The binder covers a largely helical face of its target, a four-helix bundle protein from Candidatus Levybacteria. This surface mixes hydrophobic side chains with small and polar ones, bordered by charges.

Target: MNDKGLIDKPQDIAERVFIFVTRVLKMTTQLPRNSINMVLINQIIRSATSIGANIEEARGAHTKTDFTYGMNLAKKEARETCYWLRLIINTNYQLENRLKNLLQENEEIIKILTTIVKSSKTRIFSS

Starting 69-residue minibinder: MPTREQQLEFAGFYVVQLLRARGADSDDPESVEKAARIGIRLLREFLGASDDDIARFLRRLPDLIRKFQ

Folding the sequences together gives this model.
């Protein structure tokens, strides 16, 4: 039960985000292919994959400063993904119940990344 | 389920995002190879791609990178 506290947080969050991004990608294939949805699909694919990409780069960081920077970029992309997902829900009302669990996971990822960034900054900037 | 073409495009785009996050261009073979391994994982583990689909992804990867960069 204590493995979560002993596991490298970037690896744990990296797997959770990878699964989340995969769910976003699969979701986009289920949207009607009208011109509004195609704009939203292109935007959310970019922002969601950027979350995962920035976490993968932060996992390879050699300094806490570079790690914190990469995780902060991932957080910003997770917030943008949340914005696009809310627009998709508002534009595709019939999918609201299917998408609210994905939105909840997005919000949880933002909370986790926020905690990681705060923890890294405290250790870097504490004197 | 994503179509075979959607699978290739998702993986290719993810590779481009990985290169962008690293600050690498498509001429850095080490960065491309690392990103391709993650693209292969996406295809195999989460999108249901066959070995033939993965071989196709690798053959098309330079074109996919050019398309999405």
């Amino acid at each position: 039960m204590n493995d979560k506290g002993l596991i490298d947080k970037p690896q744990d969050i990296a797997e959770r985000v990878f699964i989340f991004v995969t769910r976003v990608l699969k979701m986009t294939t289920q949207l009607p292919r009208n011109s509004i949805n195609m704009v939203l699909i292109n935007q959310i694919i970019r922002s969601a994959t950027s979350i995962g990409a920035n976490i993968e780069e932060a996992r390879g960081a050699h300094t806490k400063t570079d790690f914190t920077y990469g995780m902060n970029l991932a957080k910003k992309e997770a917030r943008e993904t949340c914005y696009w997902l809310r627009l998709i829900i508002n534009t595709n009302y019939q999918l609201e119940n299917r998408l609210k669990n994905l939105l909840q996971e997005n919000e949880e990822i933002i909370k986790i990344l926020t905690t990681i960034v705060k923890s890294s900054k405290t250790r870097i900037f504490s004197s | 389920m994503p179509t075979r073409e959607q699978q290739l495009e998702f993986a290719g785009f993810y590779v481009v995002q990985l290169l962008r996050a690293r600050g690498a261009d498509s001429d850095d073979p080490e960065s491309v190879e690392k990103a391709a391994r993650i693209g292969i994982r996406l295809l195999r583990e989460f999108l249901g791609a066959s070995d033939d689909d993965i071989a196709r992804f690798l053959r098309r990867l330079p074109d996919l990178i050019r398309k999405f960069q």

The binder's first helix runs across target I45 through E57, also reaching F18, L25 and T29. Its second helix lies mainly over target E15 through K26. Nothing here was tested at the bench, and all structures and changes in binding come from computation. Each variant is made from the parent, the best design so far, and compared with it. Swaps always refer to binder residues.

Q: What happens with F10N/Q17R/A21I/R41L?

A: Predicted affinity is much lower. In the parent, F10 rests on target L25 and T29, Q17 hydrogen-bonds to target T49, S50 and the R46 backbone, A21 sits against target A53, N54 and E57, and R41 forms a salt bridge with target E15. The variant cannot be placed reliably, so its contacts are unknown and no single swap can be blamed.

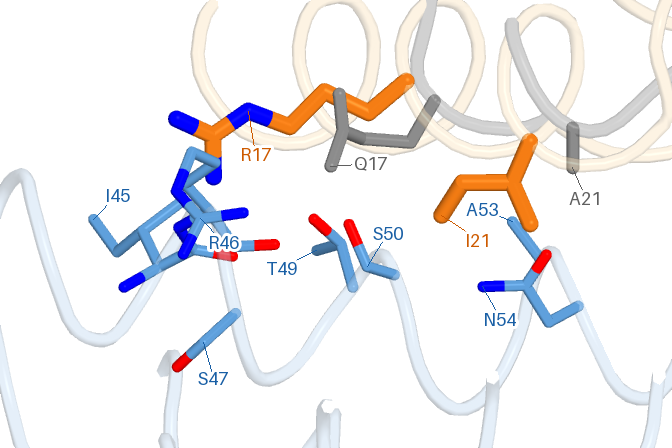
Q17R and A21I overlaid on the parent's pose near target R46, T49, S50 and A53, with old side chains gray, new ones orange and target residues blue. Dashes in these pictures mark polar contacts in a single prediction; the text follows the consensus of the predictions, so the two can differ.

Q: How does L8F/F13R, in the first helix, compare?

A: It is a much better predicted binder and becomes the parent. F13 lay against target I45 and R46. R13 keeps the I45 contact and hydrogen-bonds to target N42, including its backbone. Nearby, binder Y14 gains target V21, while Q17 loses its hydrogen bonds to target R46 and S50. Position 8 has no lasting target contact either way, so arginine's combination of a long stem and a polar tip is the likelier explanation, though the swaps are not tested apart.

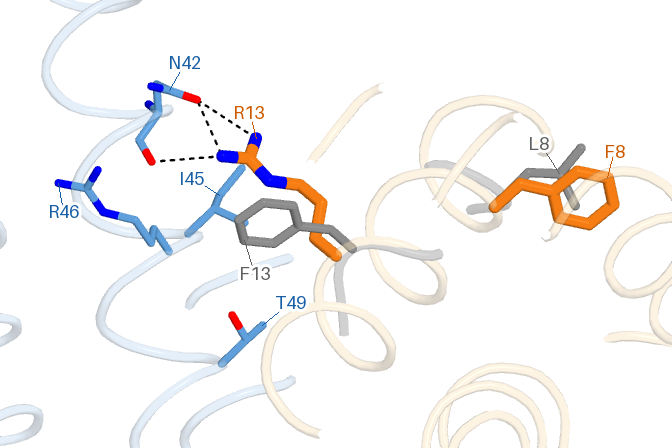
F13R and L8F, with target N42, I45, R46 and T49.

Q: What does Q17E/D25G/K34H/R56E do?

A: Predicted affinity is higher, and all four swaps are carried forward. E17 lies against target T49 and S50, as Q17 did, and binder I38 regains a contact with target E56. The other swapped positions, in a loop and the second and third helices, make no sustained target contact. Glutamate might suit the nearby positive charge of target R46, but no salt bridge appears, and the contacts leave the gain unexplained.

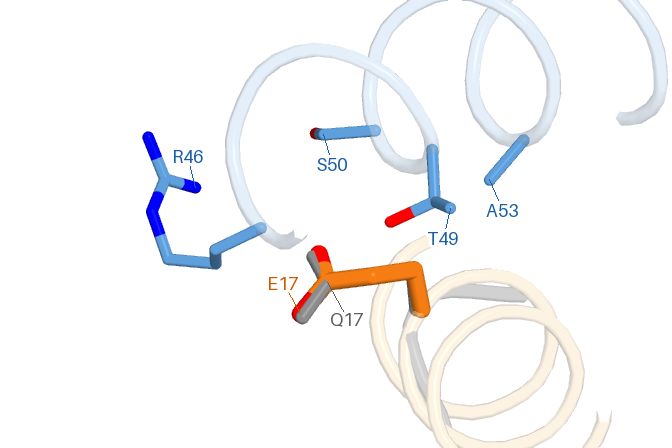
Q17E beside target R46, T49, S50 and A53.

Q: How does L18V/L42H fare?

A: This is a much poorer predicted binder. The shorter V18 keeps target A53 but no longer reaches E56. In the second helix, L42 covered target T22 and L25, whereas H42 touches F18 and hydrogen-bonds to T22, leaving L25. Binder L47 also loses target K26. The new hydrogen bond apparently cannot make up for the lost packing, though either swap could be responsible.

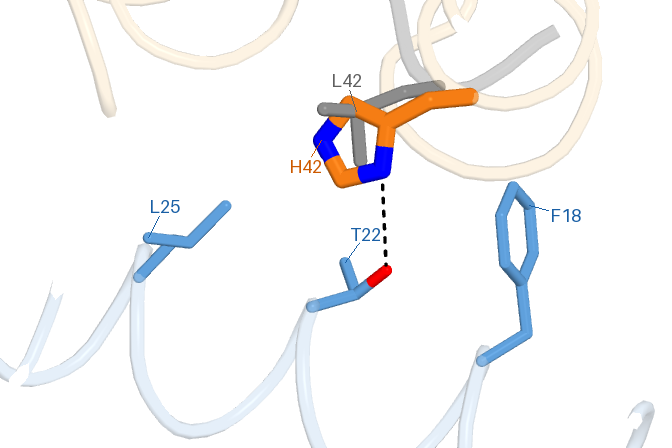
L42H with target F18, T22 and L25.

Q: What follows from E9R/F10M/I38L/L42F?

A: Predicted affinity falls a long way. E9 only grazed target I45, and R9 brings a positive charge close to target R33, where repulsion is plausible. M10 retains target L25 and T29 but lacks the I45 contact that F10 has in this parent. L38 trades target E56 for F18, which F42 also reaches. Meanwhile binder R13 loses its hydrogen bonds to target N42. Extra hydrophobic contact in one place may be outweighed by these disruptions.

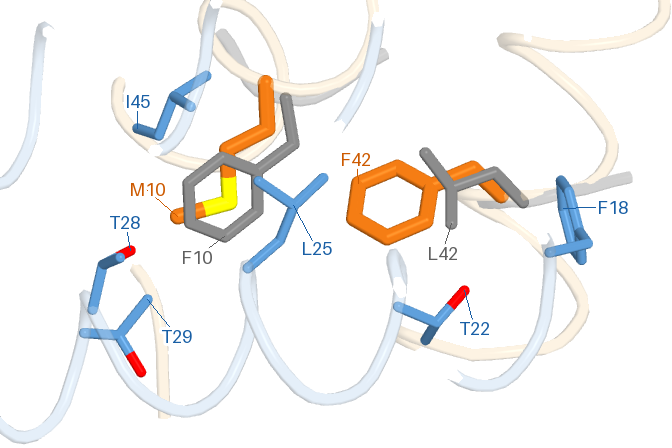
F10M and L42F among target F18, T22, L25, T29 and I45.

Q: What does E17L do on its own?

A: It makes a far poorer predicted binder. E17 sat against target T49 and S50, and with leucine there is no dependable model of the complex. Since this swap stands alone, position 17 clearly matters to the prediction. Glutamine and glutamate both fit here, suggesting that these hydroxyl-bearing target residues prefer a polar neighbour to a branched hydrocarbon.

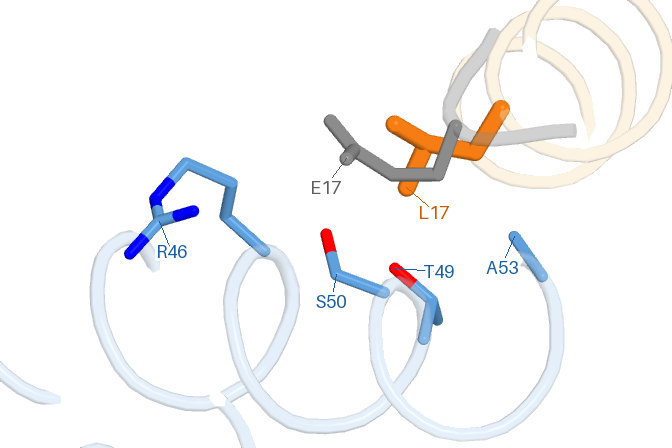
E17L near target R46, T49, S50 and A53.

Q: And R41V, in the second helix?

A: Predicted affinity is much lower. Valine still touches target F18 but cannot replace arginine's salt bridge to target E15. Binder R13 also loses its hydrogen bond to the target N42 backbone. Hydrophobic contact alone seems insufficient here, with the long, positively charged side chain probably securing this edge of the interface.

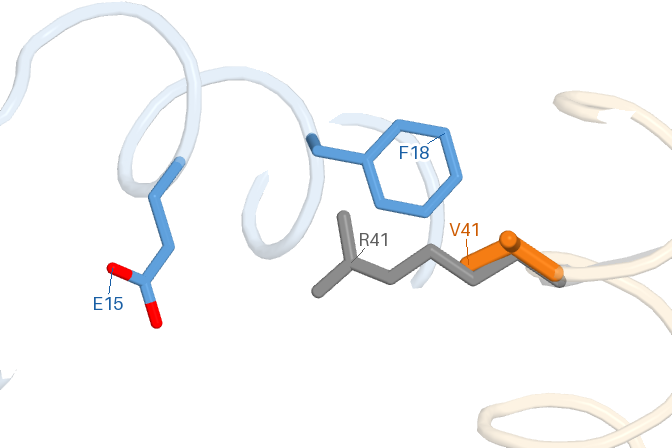
R41V with target E15 and F18.

Q: What is the effect of F10G/R22A?

A: The variant is a much poorer predicted binder. F10 spanned target L25, T29 and I45, while glycine merely brushes L25. R22 made a salt bridge with target E57, which alanine hardly reaches, and binder A21 loses target N54. Both ends of the first helix give up contacts, and glycine may also weaken the helix itself. The share due to each swap is unknown.

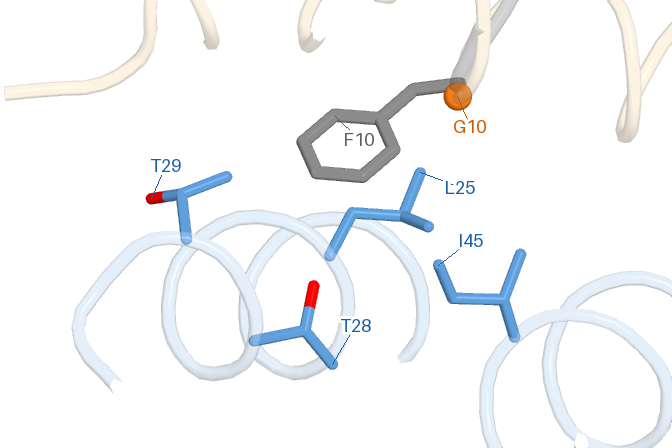
F10G with target L25, T28, T29 and I45.

Q: Where does P2L/F10I/I38V/L47F lead?

A: It leads to far lower predicted affinity. L2 meets target T29 more fully than proline did, but I10 keeps only target L25, losing T29 and I45. V38 shifts from target E56 to F18, and F47 loses the hold that leucine had on target K26. Every new side chain is hydrophobic, so shape probably matters as well as oiliness.

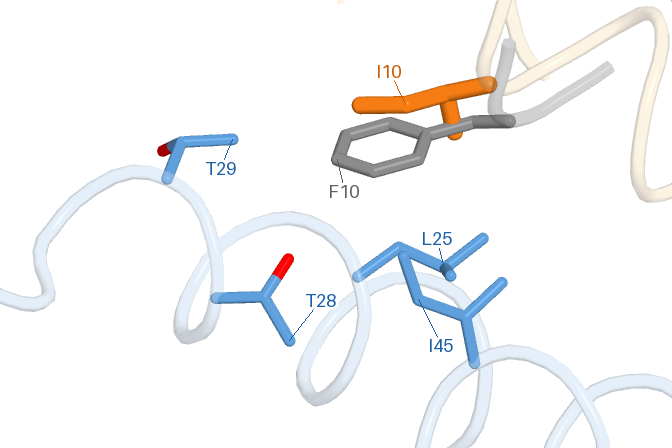
F10I beside target L25, T28, T29 and I45.

Q: What does the single swap L47H change?

A: Predicted affinity is lower. Leucine lay against target K26, and histidine makes no lasting target contact. Its binder neighbour F46 moves toward target L25 and K26 and away from F18 and I19. Leucine may fit the hydrocarbon stem of that lysine better than a ring does, which agrees with the contact lost by phenylalanine at position 47.

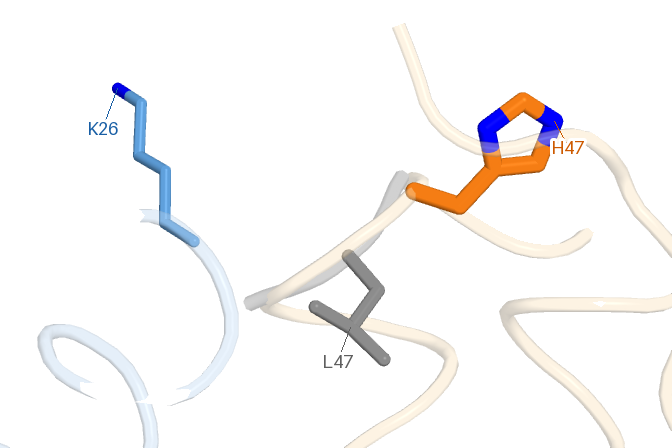
L47H and target K26.

Q: How does F10D/E17D/R22K/F46Y turn out?

A: It is a far poorer predicted binder, with no trustworthy placement on the target. D10 puts a charge where a ring covered target L25 and I45. D17 shortens the side chain facing target T49 and S50, and K22 alters the partner of target E57. Y46 adds a hydroxyl to a ring that rested on target F18, I19 and T22. With such a drastic swap at position 10, the milder ones cannot be judged.

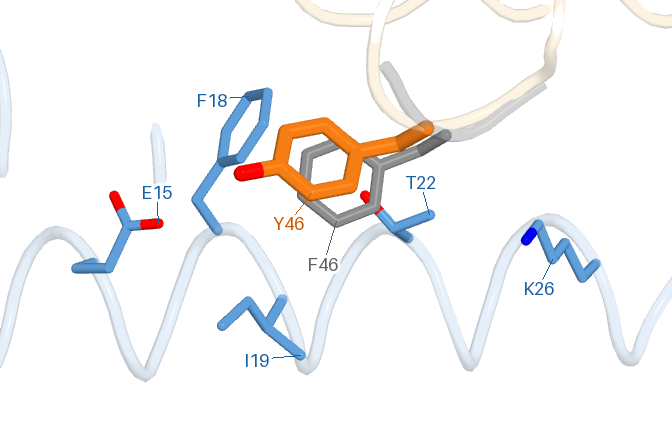
F46Y overlaid on the parent's pose, with target E15, F18, I19, T22 and K26.

Q: What about F10I/E17L/R22N/I38L?

A: Again predicted affinity is much lower, and the binder's position is too uncertain to read contacts. E17L, facing target T49 and S50, was damaging alone and could suffice as an explanation. In addition, N22 lacks the charge that paired with target E57, I10 removes the ring beside target L25, and L38 reshapes the side chain next to target E56.

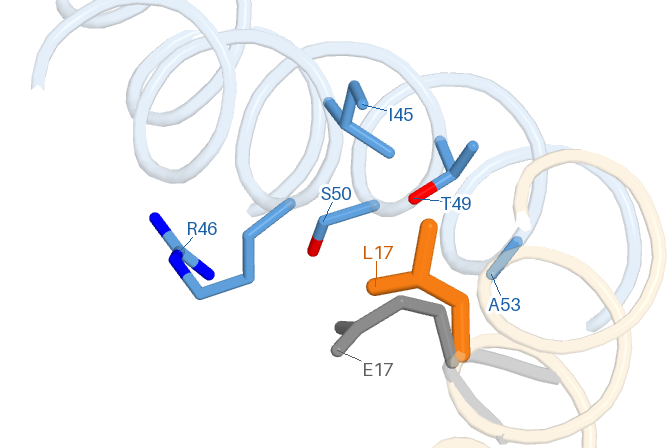
E17L overlaid on the parent's pose near target I45, R46, T49, S50 and A53.

Q: What comes of Y14Q/I40R?

A: A much poorer predicted binder results, with no reliable bound arrangement. Y14 lay among target F18, V21, T49 and G52, where the glycine's lack of a side chain presumably leaves room for a ring. Glutamine would fill that space less well. I40 had no sustained target contact, making Y14Q the likelier cause, although arginine at position 40 could disturb the binder's own fold.

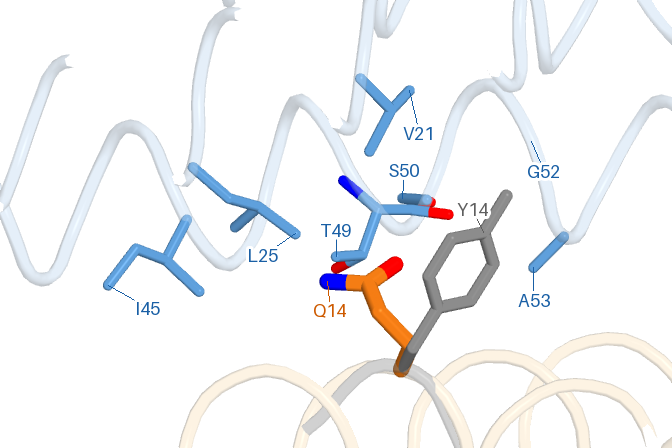
Y14Q overlaid on the parent's pose among target V21, L25, I45, T49, G52 and A53.

Q: How does Q6T/F10Q/L42N/F46L perform?

A: Predicted affinity drops steeply, and the complex cannot be modelled with certainty. Binder Q6 touched target T29, while binder F10, L42 and F46 together covered target F18, I19, T22, L25 and I45. Making two of those side chains polar and shrinking the third probably strips much of the hydrophobic cover from this patch.

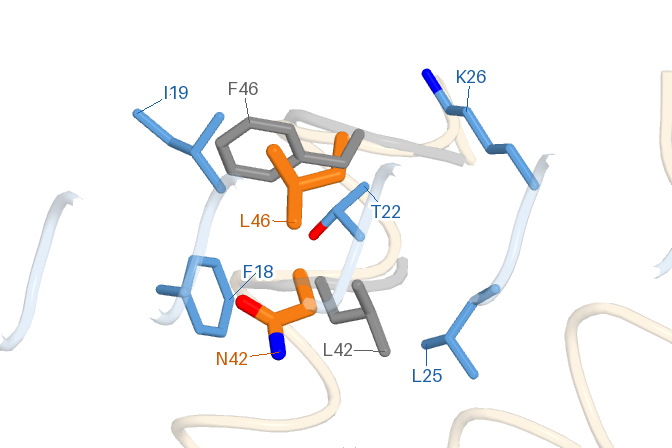
F46L and L42N overlaid on the parent's pose, with target F18, I19, T22, L25 and K26.

Q: What does E17P/F46I give?

A: It gives a much poorer predicted binder whose placement is unresolved. Proline removes the polar side chain facing target T49 and S50 and is likely to kink the first helix. Isoleucine replaces the ring that covered target F18, I19 and T22, at a residue whose backbone hydrogen-bonded to target K26. Proline could explain the loss by itself, so the cost of F46I remains open.

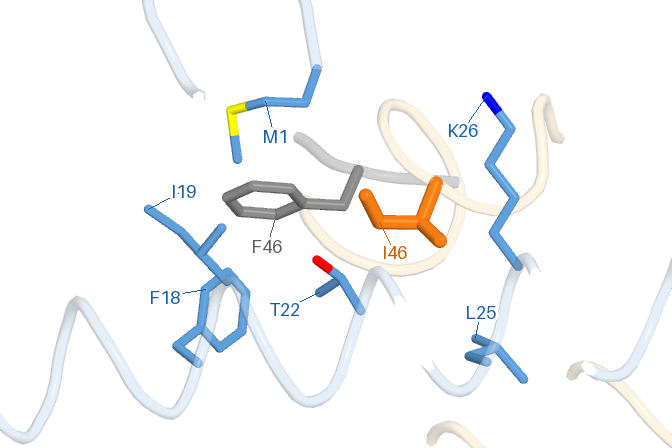
F46I with target F18, I19, T22, L25 and K26.

Q: What happens with V32R, in the second helix?

A: Predicted affinity is higher, and the swap is kept. Neither valine nor arginine makes a lasting target contact, and the only gain is binder P2 settling against target T29. Arginine favors helices more than valine does and might stabilize the binder, but the contacts do not establish a reason.

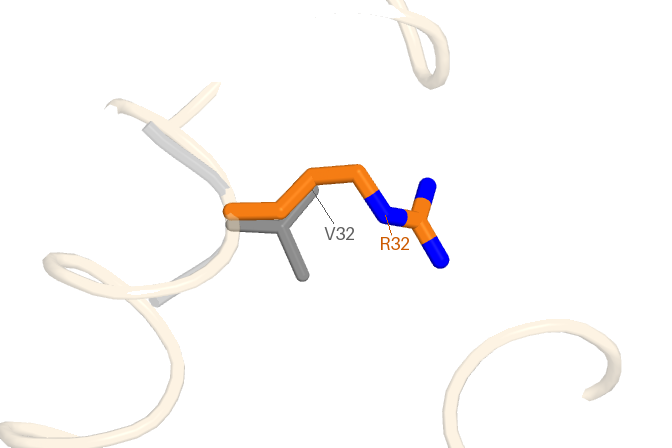
V32R, with no target residue close enough to be drawn.

The best design overall is this V32R variant, a much better predicted binder than the start. It carries L8F/F13R/Q17E/D25G/V32R/K34H/R56E.

Final sequence: MPTREQQFEFAGRYVVELLRARGAGSDDPESREHAARIGIRLLREFLGASDDDIAEFLRRLPDLIRKFQ

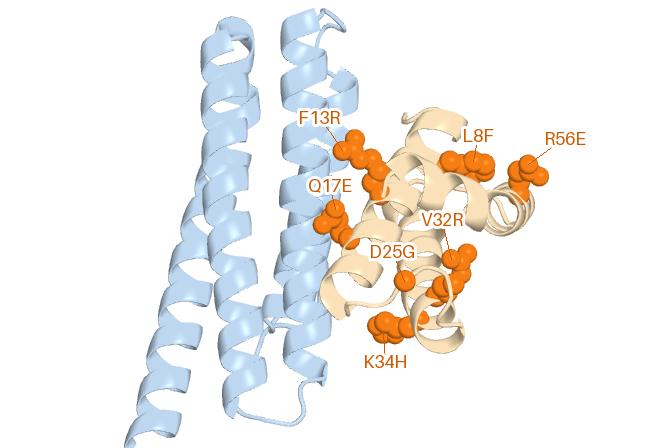
The whole final complex, with the target pale blue, the binder pale orange and the side chains that differ from the start as orange spheres.

Against this target, the predictions favor a hydrophobic centre with well-matched polar edges. In the centre, they favor aromatic rings at binder F10, over target L25, T29 and I45; at binder Y14, beside target V21 and G52; and at binder F46, over target F18 and I19. Binder leucines 18, 42 and 47 supply contact with target A53, L25 and K26, respectively. Most of these preferences rest on combined swaps, with only position 47 tested alone.

At the edges, the predictions favor binder arginines at 13, 22 and 41, facing target N42, E57 and E15, and glutamate or glutamine at binder position 17, facing target T49 and S50. Single swaps give the clearest warnings: avoid leucine at 17, valine at 41 and histidine at 47. Combined swaps also argue against shrinking the central rings, making the hydrophobic side chains polar, putting proline in the first helix or placing a positive charge near target R33.